# A nanobody against an ABM domain-containing protein

The starting design was a nanobody (VHH) that sat across helices, strands and a loop of its target, an ABM domain-containing protein from Acetobacteraceae. Every structure and binding verdict here came from prediction, not measurement.

Target sequence: MAKSLYATLKALPGKRETLRDLLTKLAGDVRVEPGCERFMVYTLASDPDLFHVEETYRNDAAFKAHMATEHGKVFNQTITPLVEGGGSEVVFLDAVI

Starting design: QVQLVESGGALVQPGGSLRLSCAASGFTVEFLQERWYRQAPGKEREWVATIIVVNDVTAYEDSVKGRFTISRDDARNTVYLQMNSLKPEDTAVYYCAKQSGDGTVGDDRNSWGQGTQVTVSS

Backbone model:
């Protein structure tokens, strides 16, 4: 069963461009993971500091592999001073279609 | 459903130390991330610290950085907050929050425990 989620990251004042660049690099790394089916980065139209990331992995094992990646660890360490709450907020999704 | 229980709060003098614990009771779940928040009287709840479970990456609010350490014990399914060099402004009720990897436990107000009171005064 595919594992779907979205993540939200709110850039701290003045950190939007740095966070955007980091998310852009991360997307390139995640999209080549064998189990990654979707990784899309947006900002809210109403709030360009609020990043919204939509992710789908082939199954639970693929999501666990994604969480264990070195590129994910580096990203998570790097963004701690850049975002509210020191990291992303995650919500898991069940596909309707 | 998993319940969260905070403990370890006490009355201490300025400069003192405390270690808070947060245990999950109920069915064992795999957690994605774990956080501490605090709420002083008359104020909104504020973020204090985060740990990402799979790789132990930590983050701290500026006012506690260097004084507080978040950590976890996988075997006990417990997250800790080691608080050193305590100041009167650290006085608050401390709450933990956990986000499970299966989505059954989330970081929202309905997932808070009762909290544990930390009071720093001479």
């Amino acid at each position: 069963m595919a594992k779907s989620l979205y993540a939200t990251l709110k850039a701290l004042p003045g950190k939007r461009e740095t966070l955007r660049d980091l998310l852009t690099k991360l997307a390139g790394d995640v999209r080549v993971e064998p189990g990654c089916e979707r990784f899309m980065v947006y900002t809210l139209a109403s709030d360009p500091d609020l990043f919204h990331v939509e992710e789908t992995y082939r199954n639970d094992a693929a999501f666990k592999a994604h969480m264990a990646t070195e590129h994910g660890k580096v990203f998570n360490q790097t963004i701690t001073p850049l975002v509210e709450g020191g990291g992303s907020e995650v919500v898991f999704l069940d596909a309707v279609i | 459903q998993v319940q969260l229980v905070e403990s370890g709060g006490a009355l201490v003098q300025p400069g003192g130390s405390l270690r808070l614990s947060c245990a999950a009771s109920g069915f064992t779940v795999e957690f994605l991330q774990e956080r501490w928040y605090r709420q002083a009287p008359g104020k909104e709840r504020e973020w204090v610290a985060t740990i990402i479970v799979v790789n132990d990456v930590t983050a701290y609010e500026d006012s506690v950085k260097g004084r507080f350490t978040i950590s976890r014990d996988d075997a006990r399914n417990t997250v800790y907050l080691q608080m050193n060099s305590l100041k009167p402004e650290d006085t608050a009720v401390y709450y933990c929050a956990k986000q499970s990897g299966d989505g059954t436990v989330g970081d929202d107000r309905n997932s808070w425990g009762q909290g544990t009171q930390v009071t720093v005064s001479s």

With each chain numbered sequentially, the binder's CDR2 lay against the target's helical residues M67, K73, N76, Q77 and T80. In CDR1, E30 and R35 formed salt bridges with target K64 and E89, respectively. Framework W47 covered the target's G85–G86 loop, and CDR3 reached target K3.

## CDR2, CDR3 and the target's helices

The first round swapped N55→Q in CDR2, where asparagine had rested against target K73. The variant's predicted affinity was far higher than the start's, and it became the working design. Glutamine kept that contact and hydrogen-bonded to target N76 and the M67 backbone, although binder V54 left M67. The extra methylene probably brought the amide within reach of both partners.

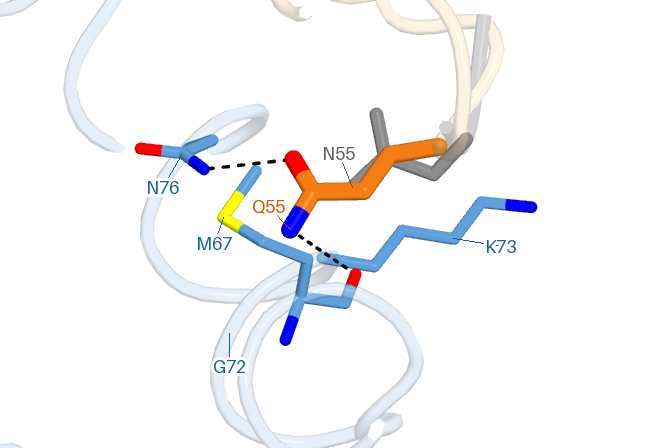
N55→Q, with the old side chain gray, the new one orange, and target M67, G72, K73 and N76 blue. Dashes in these pictures mark polar contacts in a single prediction; the text counts only contacts that most of the models share.

Next came G101→I and N110→Y in CDR3. The glycine backbone had hydrogen-bonded to target K3, while N110 had no steady partner. The computed call was better, and both swaps were carried forward. I101 kept the bond and packed against target F63, whereas Y110 only grazed target E89. Covering the F63 ring plausibly helped, though the swaps were not tested separately.

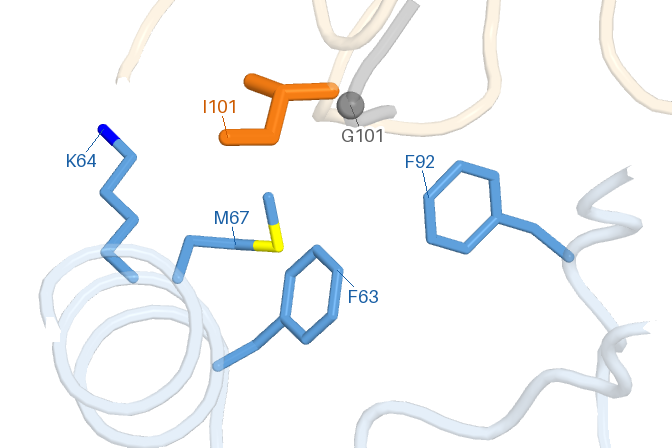
G101→I beside target F63, K64, M67 and F92.

A59→N replaced a CDR2 alanine nestled against target T80 and G86, while D107→V changed a CDR3 residue with no lasting contact. Introducing them greatly decreased predicted affinity, and both were dropped. N59 hydrogen-bonded to target T80 and the G86 backbone; V107 found no partner. The new bonds may not have repaid the cost of stripping water from an amide.

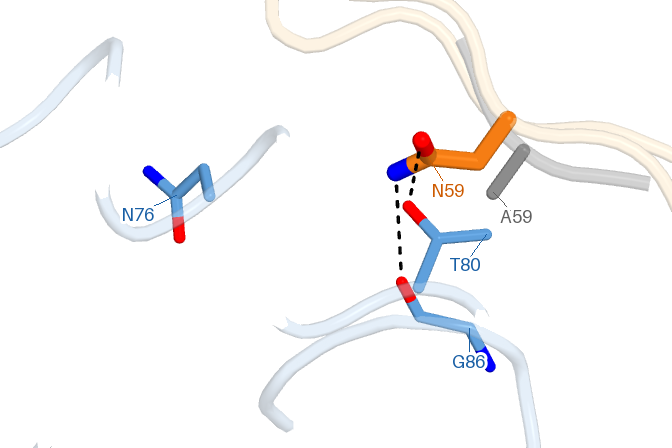
A59→N beside target N76, T80 and G86.

A59→M revisited that alanine, together with G103→R in CDR3, where glycine had skimmed target K3 and F92. As modelled, this variant bound less tightly than the working design. M59 extended its packing to target G87, and R103 formed a salt bridge with target D94. These gains did not explain the loss, though both rounds fitted a preference for a small residue at binder position 59.

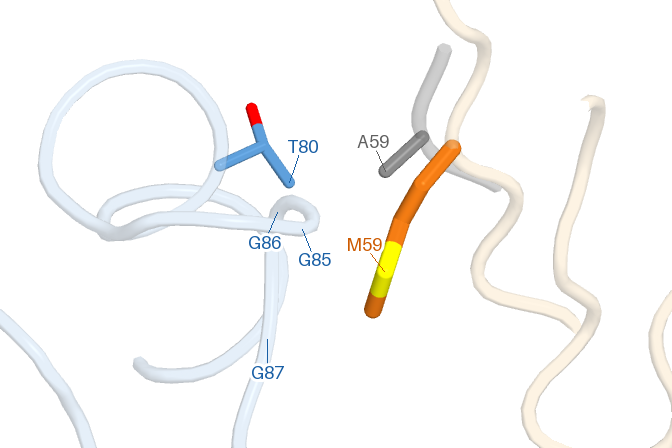
A59→M beside target T80, G85, G86 and G87.

Q55→S replaced the glutamine bridging target M67 and N76, and Y110→R the tyrosine brushing target E89. Together they yielded a far looser binder in the prediction. S55 touched only target K73, and R110 held nothing steadily. Serine was probably too short to make glutamine's hydrogen bonds.

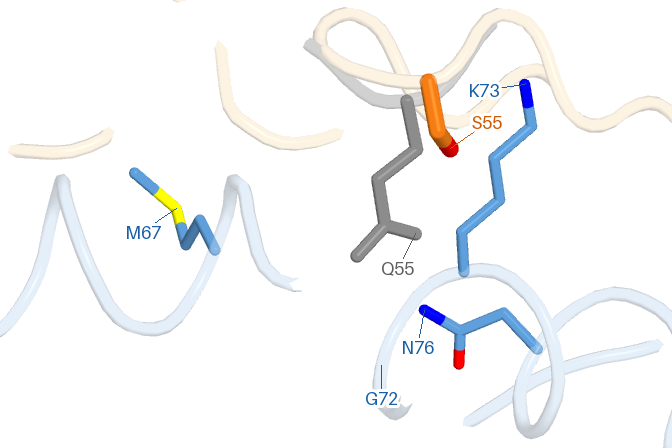
Q55→S beside target M67, G72, K73 and N76.

## The target's strands and their neighbors

The next round paired R35→K with V57→E. R35 had engaged target E89 and the S88 backbone, and V57 in CDR2 had leaned on target N76 and Q77. The computed verdict was unfavorable. K35 kept the salt bridge but lost the backbone bond, perhaps because lysine lacks arginine's broad array of donors. E57 hydrogen-bonded to target Q77 and traded N76 for K73, so either swap could have been responsible.

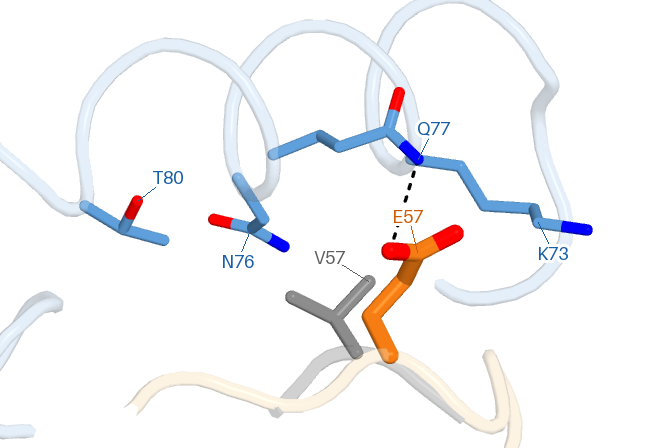
V57→E beside target K73, N76, Q77 and T80.

In CDR3, I101→E altered the contact with target K3 and F63, and D108→T replaced an aspartate lying against target V91. Predicted affinity was far lower than the working design's. E101 gained a salt bridge to target K3 but sat near the like-charged target D60. T108 lost its contact, and binder L32 came away from target M67 and V90. Repulsion and lost packing may have outweighed the new bridge.

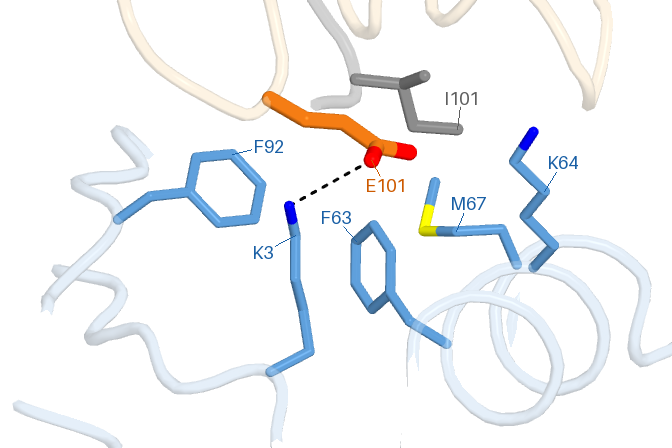
I101→E beside target K3, F63, K64, M67 and F92.

D107→P and Y110→F changed an unengaged aspartate and the tyrosine at the edge of target E89. The computed call was about even, and the working design stood. P107 remained unengaged and F110 still only brushed E89, suggesting that neither the carboxylate nor the hydroxyl contributed much.

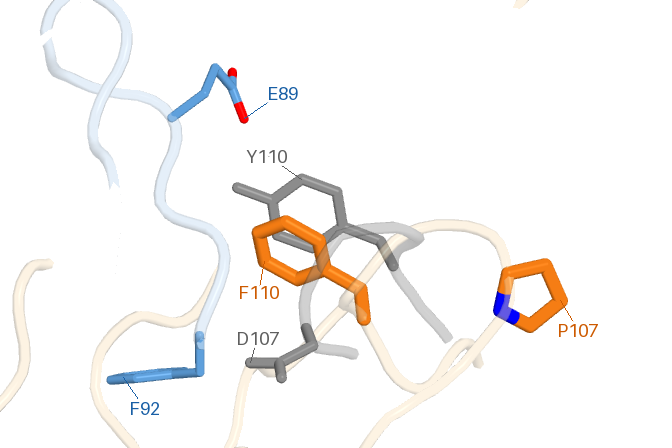
Y110→F and D107→P with target E89 and F92.

Q99→R, tested alone, replaced a CDR3 glutamine hydrogen-bonded to the backbone of target V90. Introducing it decreased predicted affinity. Arginine kept the bond and added packing against V90, so the contacts offered no explanation; a partly buried, unpaired charge was one possibility.

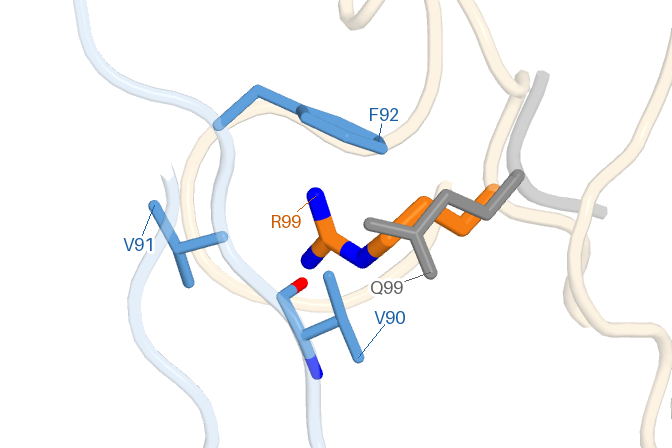
Q99→R beside target V90, V91 and F92.

L32→V and Q33→L came together in CDR1. L32 had nestled among target M67, V90 and F92, while Q33 had only skirted S88 and V90. This variant was expected to bind far less tightly than the working design. V32 scarcely reached target F92, and L33 just grazed target S88. The shorter valine probably left the hydrophobic patch unfilled.

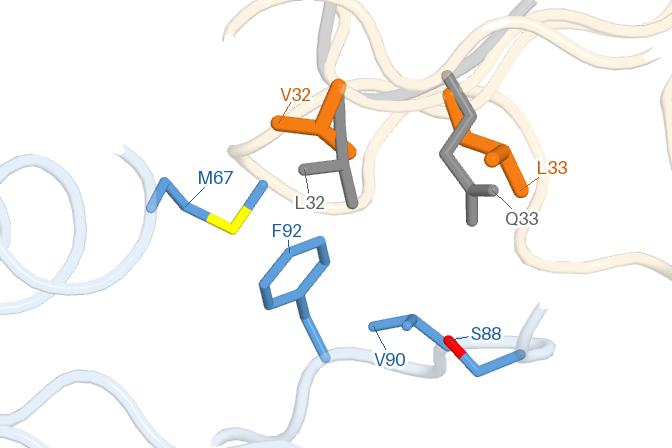
L32→V and Q33→L with target M67, S88, V90 and F92.

Q99→R returned beside target V90, now with I101→V trimming the residue against target K3 and F63. The pair yielded a far looser predicted binder. R99 behaved as before, and V101 kept isoleucine's partners. Because the drop exceeded that of Q99→R alone, valine seemed to add a cost, perhaps by covering F63 less fully.

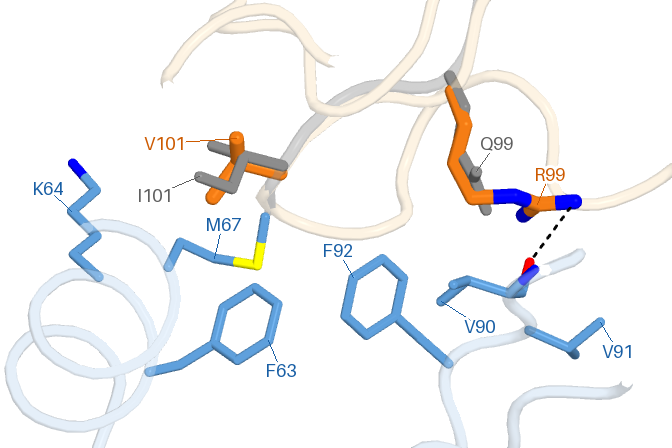
I101→V and Q99→R with target F63, K64, M67, V90, V91 and F92.

Q99→Y and S100→Y placed rings where glutamine had bonded to target V90 and serine had lightly touched target F92. The computed assessment was strongly unfavorable. Y99 lay against target E89 without the backbone bond, and Y100 made no stable contact. Losing that bond may have mattered more than the contacts binder R35 and T50 gained with the target's loop.

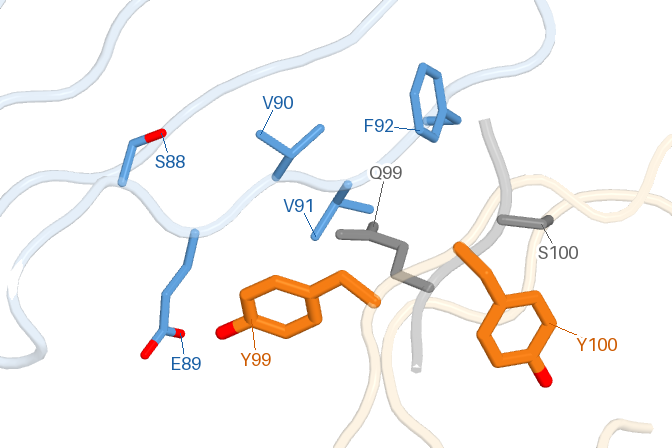
Q99→Y and S100→Y with target S88, E89, V90, V91 and F92.

## The helical face and the patch around target F92

Q55→F and V57→Y made two CDR2 residues aromatic; between them, the originals had contacted target M67, K73, N76 and Q77. Predicted affinity was far lower than the working design's. No reliable binding arrangement emerged, so the loss could not be traced to particular contacts.

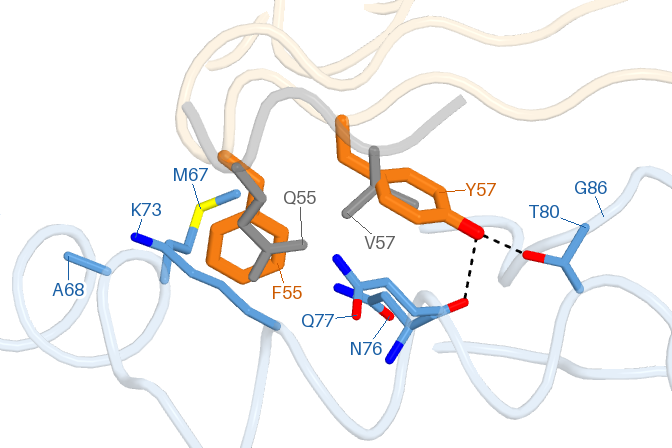
V57→Y and Q55→F with target residues including M67, K73, N76 and Q77.

Q55→W again replaced the link between target M67 and N76, while D108→M changed the aspartate against target V91. The computed call was worse. W55 spread over target M67, G72, K73 and N76 and made a backbone hydrogen bond to Q77, but glutamine's bonds were gone. M108 hardly met V91, and binder I52 and I101 lost their contacts. The bulky ring may have displaced the binder.

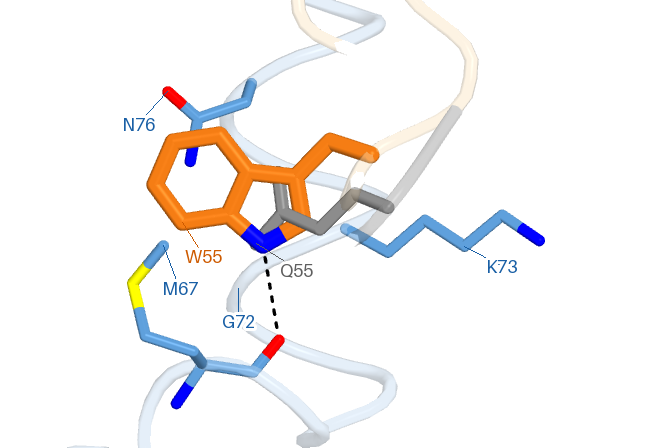
Q55→W beside target M67, G72, K73 and N76.

D56→G removed a CDR2 side chain with no steady partner, and G103→T replaced the glycine skimming target K3 and F92. Introducing them increased predicted affinity, and both joined the working design. T103 settled against target F92, as did binder Q99, while G56 stayed unengaged. Better coverage of the ring was a plausible cause, though glycine might also have relaxed CDR2.

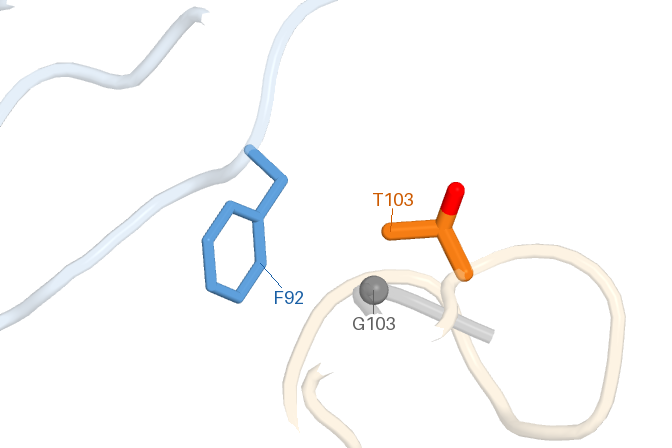
G103→T beside target F92.

L32→F enlarged the leucine among target M67, V90 and F92, and R109→Y replaced a CDR3 arginine resting on target V91. As modelled, the variant bound less tightly than the working design. Y109 kept its contact, but binder F32, Q99 and T103 all lacked packing against target F92. The rigid phenylalanine may have disturbed that cluster.

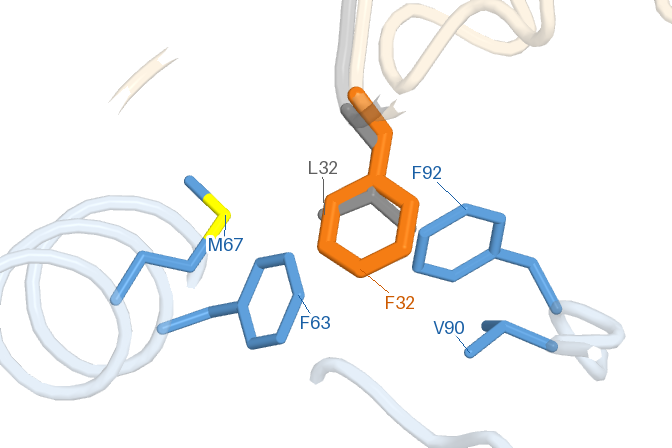
L32→F beside target F63, M67, V90 and F92.

## The whole interface

The top-ranked design carried N55→Q, D56→G, G101→I, G103→T and N110→Y. It was predicted to bind far better than the start, with a confidently modelled interface.

Final design: QVQLVESGGALVQPGGSLRLSCAASGFTVEFLQERWYRQAPGKEREWVATIIVVQGVTAYEDSVKGRFTISRDDARNTVYLQMNSLKPEDTAVYYCAKQSIDTTVGDDRYSWGQGTQVTVSS

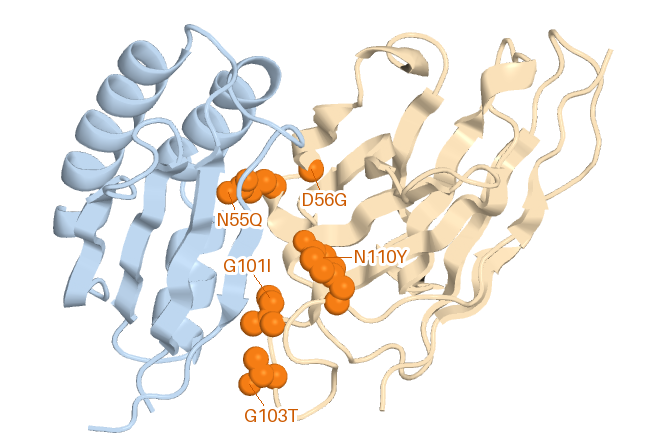
The final complex, with the target pale blue, the binder pale orange, and side chains that differ from the start as orange spheres.

The predictions favored glutamine at binder position 55, apparently long enough to hydrogen-bond to both target M67 and N76; this was the only gain isolated to one swap. They also favored medium-sized side chains on the hydrophobic surface: binder L32 against target M67, V90 and F92, I101 against target F63, and T103 against target F92. The best variants kept a small A59, a neutral Q99 bonded to the target's strand, and R35 paired with target E89. Binder E30, W47 and I52 also made contacts but were never varied, while positions 107 and 110 tolerated some change.

The predictions disfavored variants with aromatic rings at binder positions 32, 55 or 99, shorter side chains at 32, 55 or 101, or new charges at 99 or 101, although most of that evidence came from paired swaps. An added hydrogen bond or salt bridge did not by itself signal a better design.